Target, a YCII-related domain-containing protein from Devosia sp.: MRWIAIFTNKVNTQKLREAHLQAHLEYFSAQTKITLAGSTTPHGSSASNGGVWVIKDASYEEALKICEDDPFFIAGLRQRIDLFEYKVAPKFENAV

Starting minibinder: LEKILEAFKRELIELAKGAKDKDEFLRAMMRLFMRYVRAVAKKYPPEEHKRFVREAYKLMKATFRAYYGSDDDDDFFEFLDF

The two are predicted to dock like this:
């Protein structure tokens, strides 16, 4: 199964990001099942409010564990994870 | 692994010299980093992969600060926040 994870960050997370970014990059770079990743920024803001991952070939429990083992989540940077099964139009199956 | 880190550092500095602005540098830097990480992950065990990421992160942060100053650190940290 394929999943989309939508991360909503807590407010005023700049120091948490600085403190944990190295560990996050180590974790993220080791993940073989994350097929798309990016940050989101609200219109008119200079600061990210979260991000999106797409996770392939996982159960719900495995996909959730991938999200929750992230140093950013462990440090409390993420306020919420919305984890949905993600069905991809056939044209884009190799993009994600 | 030391030779791979030296190659990464050399290419990173060339990107910094060639970039027209901070955004162009950050985008090129991330493409370079991900290319090297994928290569290291295929060839080396997990401990060497972690060491590469740790050292590459230090190099990226130091290079960014050298060209754009520490007052812009937020842009560096936000750009790497996937």
């Amino acid at each position: 199964m394929r999943w989309i994870a939508i991360f909503t960050n807590k407010v005023n997370t700049q120091k948490l990001r600085e403190a944990h970014l190295q560990a996050h990059l180590e974790y993220f770079s080791a993940q073989t099942k994350i097929t798309l990743a990016g940050s989101t920024t609200p219109h008119g803001s200079s600061a990210s409010n979260g991000g999106v991952w797409v996770i392939k070939d996982a159960s719900y429990e495995e996909a959730l564990k991938i999200c929750e083992d992230d140093p950013f989540f462990i440090a409390g940077l993420r306020q919420r994870i919305d984890l949905f099964e993600y069905k991809v139009a056939p044209k884009f199956e190799n993009a994600v | 692994l030391e030779k791979i880190l030296e190659a990464f550092k050399r290419e990173l500095i060339e990107l910094a010299k060639g970039a027209k602005d901070k955004d162009e540098f950050l985008r090129a830097m991330m493409r370079l980093f991900m290319r090297y990480v994928r290569a290291v992950a295929k060839k080396y065990p997990p401990e060497e992969h972690k060491r590469f990421v740790r050292e590459a992160y230090k190099l990226m942060k130091a290079t960014f600060r050298a060209y754009y100053g520490s007052d812009d650190d937020d842009d560096f940290f936000e750009f790497l926040d996937f």

The site was a helical stretch of the target from R17 to A30, together with nearby F72, strand residues A37, G38, S39 and W53, and loop residues A47, S48 and R78. Helix 3 of the 82-residue binder lay along target L21 to A30, helix 2 touched target S29, and helix 4 and the C-terminal tail reached target R17 and the strands. All structures and effects on binding here were computed, and none was measured at the bench. Substitutions always refer to the binder.

The first variant, K50E+R54Y+D81P, was predicted to bind more weakly than the starting design and was dropped. In helix 3, K50 had grazed target E26 and R54 had rested on Q22, while D81 in the tail had formed salt bridges with target R17 and R78. The variant could not be placed on the target with confidence, so its new contacts were unknown. An acid near target E26 or a proline constraining the tail could each have contributed.

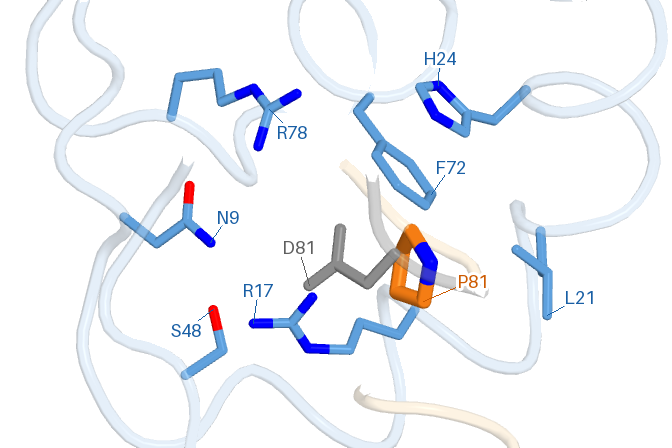
D81P near target R17, F72 and R78, with the old side chain in gray, the new one in orange and target residues in blue. These views use one predicted model apiece and draw its polar contacts as dashes; the description keeps to bonds found in a majority of the models.

D81S alone gave a predicted gain and became the best design so far. Serine gave up the salt bridges to target R17 and R78, but stayed against R17 and added contact with F72. Binder D74 also ceased to lie close to the like-charged target E18. A small neutral residue may have fitted beside the aromatic ring better than a carboxylate, which is costly to strip of water.

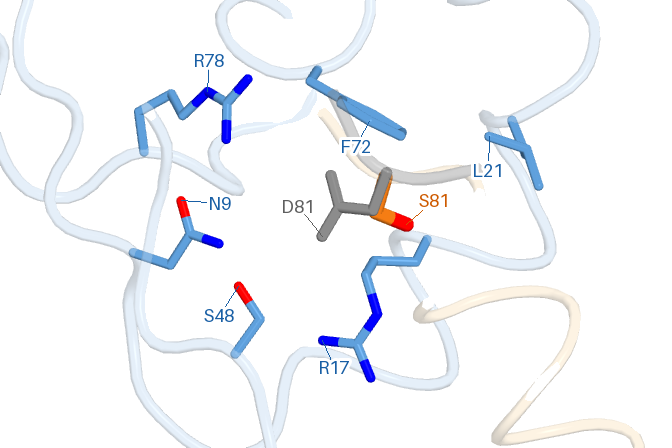
D81S with target R17, F72 and R78.

Y57H, in helix 3, ranked worse and was not kept. Tyrosine had covered target L21, Q22 and L25, and histidine reached the same residues while adding a hydrogen bond to Q22. The smaller, more polar ring probably shielded the leucines less well, a cost the new bond did not repay. Binder D74 also returned to the vicinity of target E18.

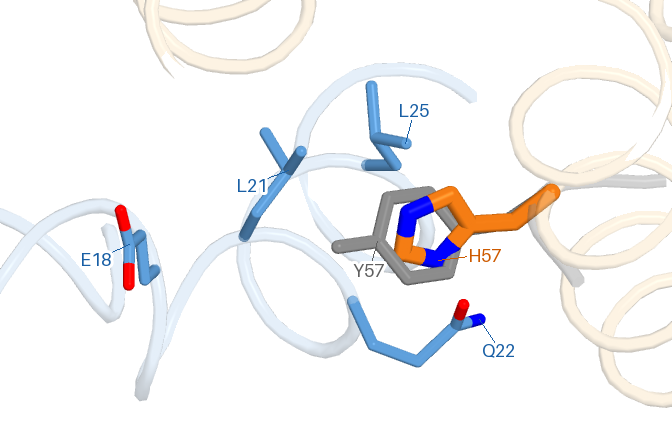
Y57H with target L21, Q22 and L25.

Y57S+E78D was computed to be unfavorable. Serine at 57 lost target L21 and Q22 and only brushed L25. In helix 4, aspartate at 78 preserved the glutamate's salt bridge to target R17 and hydrogen bond to the S48 backbone, and its own backbone bonded to S39. With that position largely intact, the missing aromatic ring was the likelier cause, though binder S81 also lost contact with target F72.

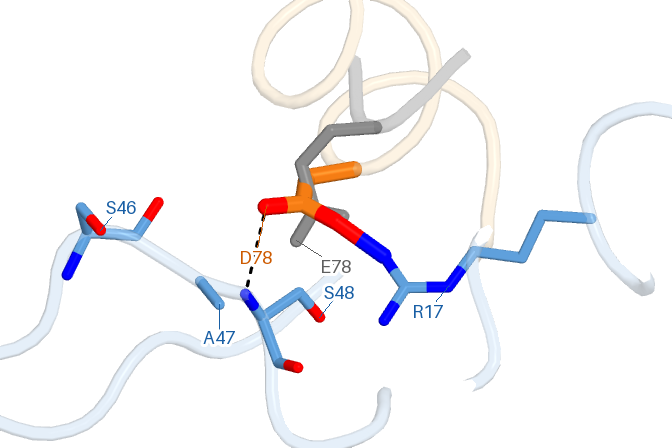
E78D with target R17, A47 and S48.

F82Y left predicted binding about level, and phenylalanine was retained. The terminal F82 had lain against target F28, A37 and G38, with its backbone hydrogen-bonded to H24. Tyrosine kept F28 and G38, and its backbone bonded to target W53 instead. Either aromatic ring appeared to be acceptable here.

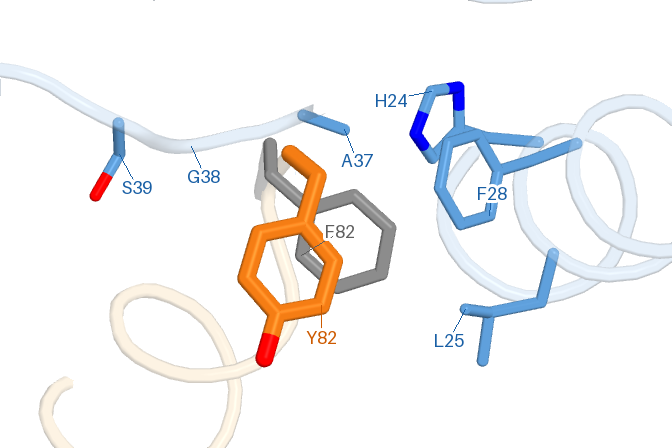
F82Y with target H24, F28, A37 and G38.

D74G+F82Y also ranked about even with the best design so far and was set aside. Glycine in helix 4 removed the packing and hydrogen bond between D74 and target Q14, leaving only a faint touch. Y82 sat on target G38, with backbone bonds to W53 and R78. Since F82Y alone had been neutral, the Q14 contact seemed to contribute little.

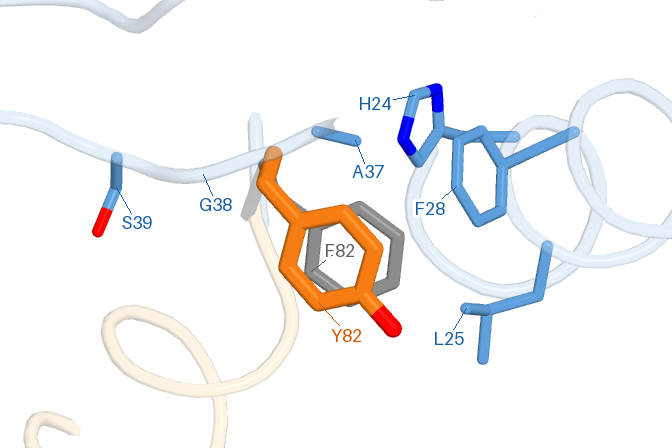
F82Y, made alongside D74G, with target F28, A37 and G38.

With F33L+V37S, the model saw no appreciable change, and neither substitution was carried forward. Both helix 2 residues had been only marginally in contact with target S29. Leucine at 33 lost steady contact and serine at 37 remained marginal, so little was exchanged at this edge of the interface.

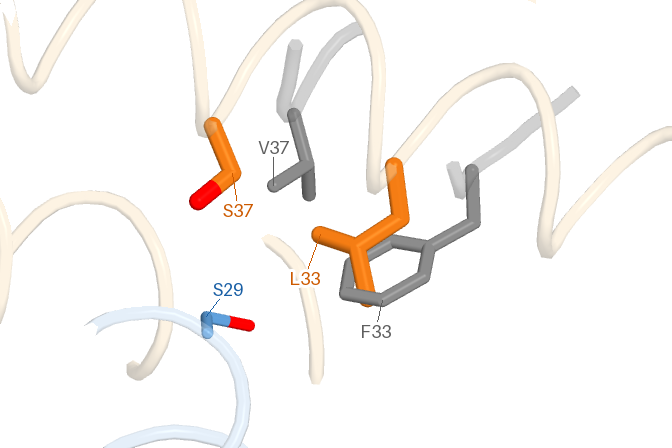
V37S and F33L with target S29.

F82E was less likely to bind, by the model. Glutamate formed salt bridges with target R17 and R78, touched S39 and made a backbone bond to W53, but abandoned the ring's contacts with F28, A37 and G38. Binder E78 meanwhile lost its own salt bridge to R17. Given that tyrosine had been tolerated, the position probably needed aromatic bulk more than charge, and the two acids may have competed for the same arginine.

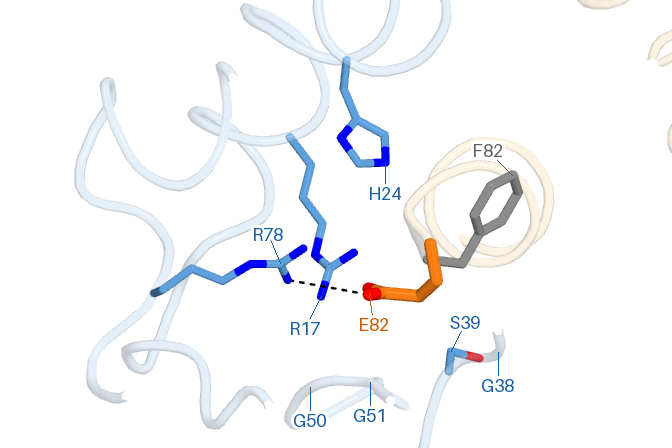
F82E with target R17, S39 and R78.

R31A+F77Y made no real difference to predicted binding and was not adopted. Position 31 in helix 2 had no persistent target contact as either residue. In helix 4, tyrosine at 77 lay against target E18 and L21 as phenylalanine had, and its hydroxyl found no evident partner.

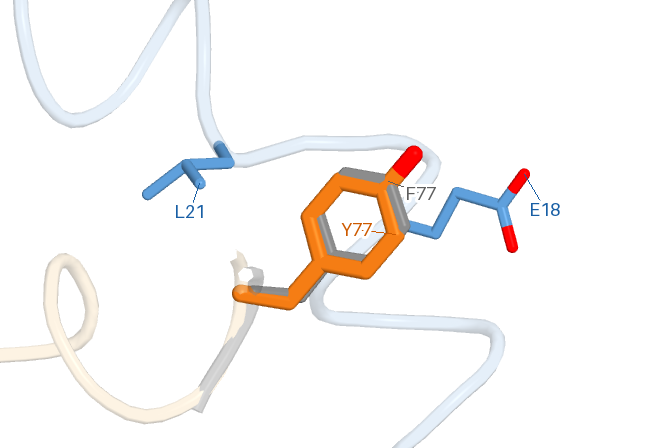
F77Y with target E18 and L21.

Y57R+K58R brought a predicted loss. Arginine at 57 held on to target L21 but lost Q22 and L25, and arginine at 58 lost the lysine's light touch on Q22. Although the substitutions were not separated, the result agreed with histidine and serine at 57: a flexible, charged chain was probably a poor substitute for a broad ring over the target leucines.

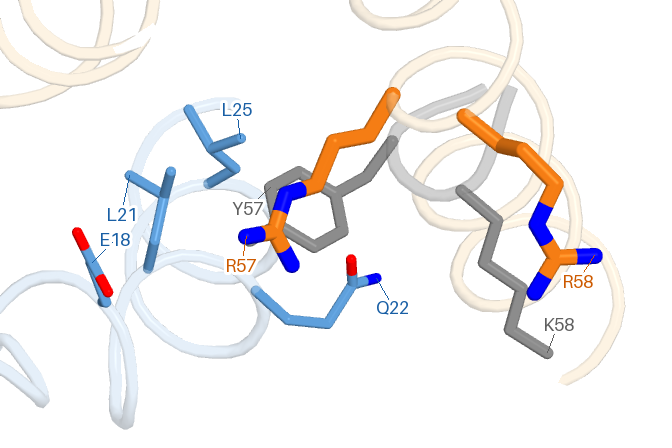
Y57R and K58R with target L21, Q22 and L25.

V37A+A41G was predicted to bind more tightly, and both substitutions joined D81S in the best design so far. Position 37 still only skimmed target S29, and position 41 had no steady target contact before or after. The gains appeared elsewhere: binder F33 settled on target L25, M34 met S29, and H49 hydrogen-bonded to S29. Smaller side chains may have let helix 2 sit closer to the target, though neither substitution was tested alone. The H49 bond had also appeared in variants that did not improve, so it was unlikely to be the whole explanation.

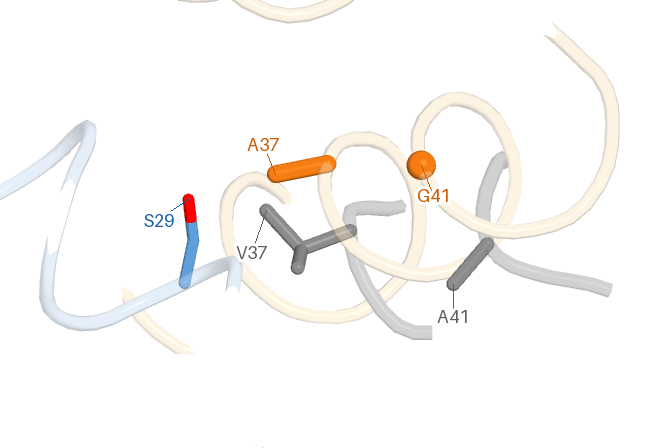
V37A and A41G with target S29.

G18A+Y44R+E78N was computed to be roughly neutral and was not taken up. Position 18 in helix 1 and position 44 in a loop stayed clear of the target. Asparagine at 78 traded the salt bridge with target R17 for a hydrogen bond, and bonded to the backbone of S46 in place of S48. Binder F82 gained contacts with target S39 and R78. A neutral polar residue could apparently serve at 78, at least in this combination.

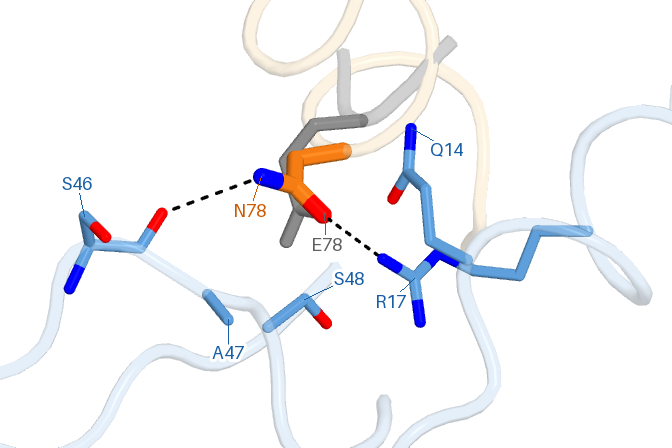
E78N with target R17, S46, A47 and S48.

H49R+E78N ranked worse than the best design so far. Histidine in helix 3 had fitted against target S29 and A30 and hydrogen-bonded to S29, whereas arginine hardly reached either. Binder M34 lost S29 as well. N78 bonded to target S39 and the S46 backbone, but this time did not engage R17. Because E78N had been tolerated in the previous variant, H49R was the stronger suspect.

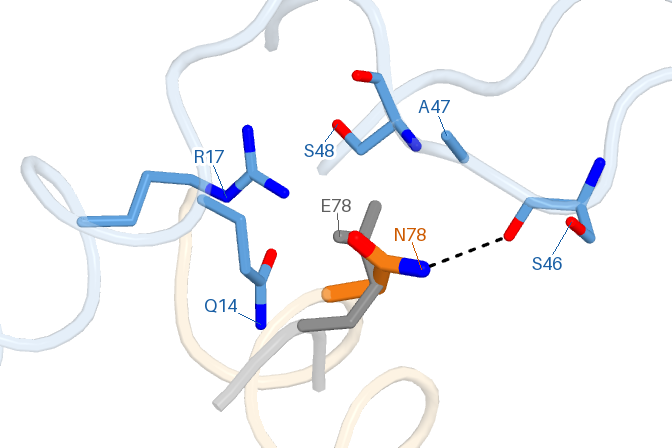
E78N, made alongside H49R, with target R17, S46 and S48.

M30F+E55A+F77Y produced a large predicted gain and became the best design so far. In helix 2, methionine at 30 had grazed target L25, and phenylalanine grazed both L25 and F28. Position 55 in helix 3 made no steady target contact either way, and Y77 kept target E18 but lost L21. Binder F33 gained target S29, while F82 lost F28. These modest shifts did not explain the size of the gain. Better packing within the binder or alanine's preference for helices may have helped, but no single substitution could be credited, and F77Y had earlier been part of a neutral pair.

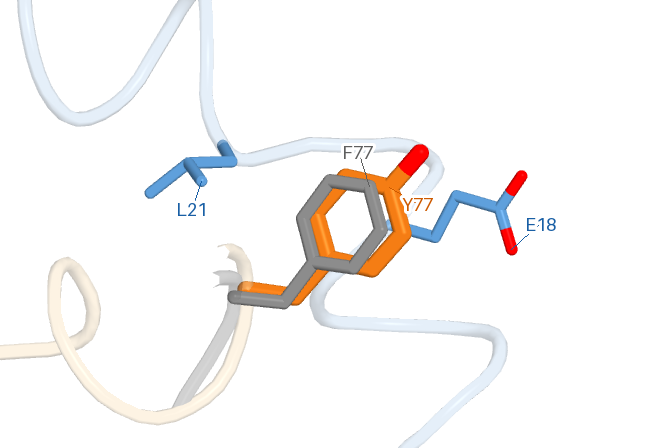
F77Y with target E18 and L21.

The model scored F30Y+H49F+L80Y as unfavorable, and it was discarded. Tyrosine at 30 kept the same light contacts, and tyrosine at 80 in helix 4 rested on target L21 as leucine had. Phenylalanine at 49 touched target E26 and A30 but lost S29, to which it could offer no side-chain hydrogen bond. Binder V53 also came off target L25. As with H49R, losing the hold on S29 was a plausible cause, although the other substitutions may have shared in it.

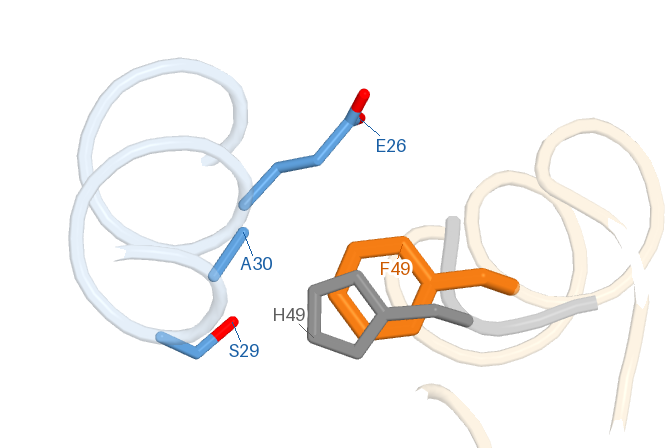
H49F with target E26, S29 and A30.

R54A+E78K+S81A was predicted to bind more weakly and was not kept. R54 had packed against target Q22 and E26 and formed a salt bridge with E26, while alanine retained only a trace of contact with Q22. Lysine at 78 lost target R17, A47 and S48, bonding only to the S46 backbone, and brought a positive charge near the arginine. Alanine at 81 matched serine's contacts with R17 and F72, which pointed to the two lost charge pairings as the likelier explanation.

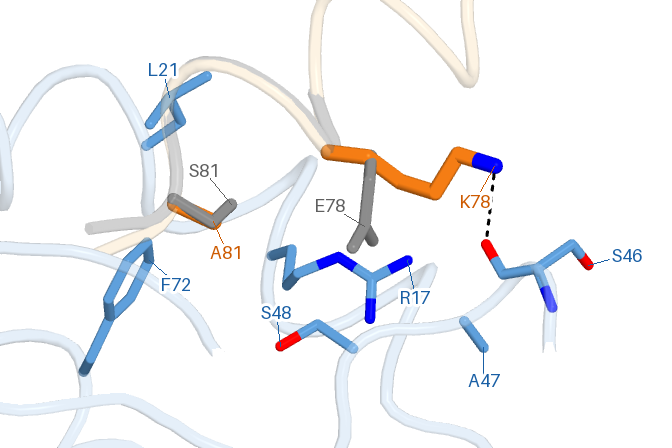
S81A and E78K with target R17, S46, S48 and F72.

The best design overall carried M30F+V37A+A41G+E55A+F77Y+D81S. It ranked far better than the starting design, and its predicted interface was confident.

Final sequence: LEKILEAFKRELIELAKGAKDKDEFLRAMFRLFMRYARAVGKKYPPEEHKRFVRAAYKLMKATFRAYYGSDDDDDFYEFLSF

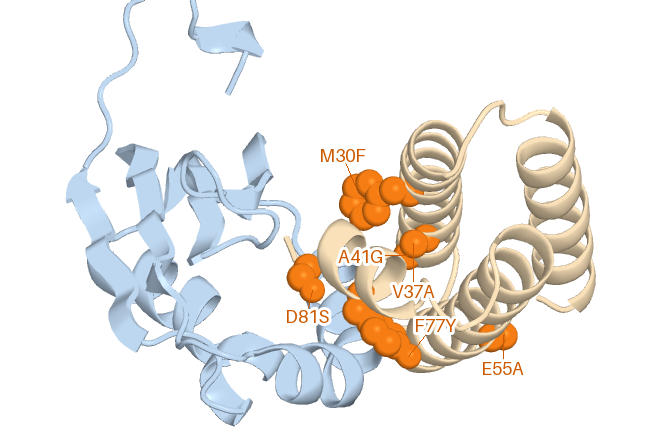
The final complex, with the target in pale blue, the binder in pale orange and side chains that differ from the start as orange spheres.

The predictions favored a binder that covered target L21 and L25 with tyrosine at 57, flanked by nonpolar V53, L80 and F33. They favored histidine at 49 against target S29 and A30, arginine at 54 opposite E26, and glutamate at 78 between R17 and S48, with asparagine a conditional alternative. In the tail, they preferred a small neutral residue at 81 beside target F72 and an aromatic ring at 82 over G38. Small residues at 37 and 41 helped as a pair, and F30, A55 and Y77 helped as a group.

The changes to avoid, by the model, were smaller or charged residues at 57 and acids at 81 or 82, even though those acids formed salt bridges. Arginine or phenylalanine at 49, replacement of R54, lysine at 78 and proline at 81 were also suspect, but were seen only in combinations.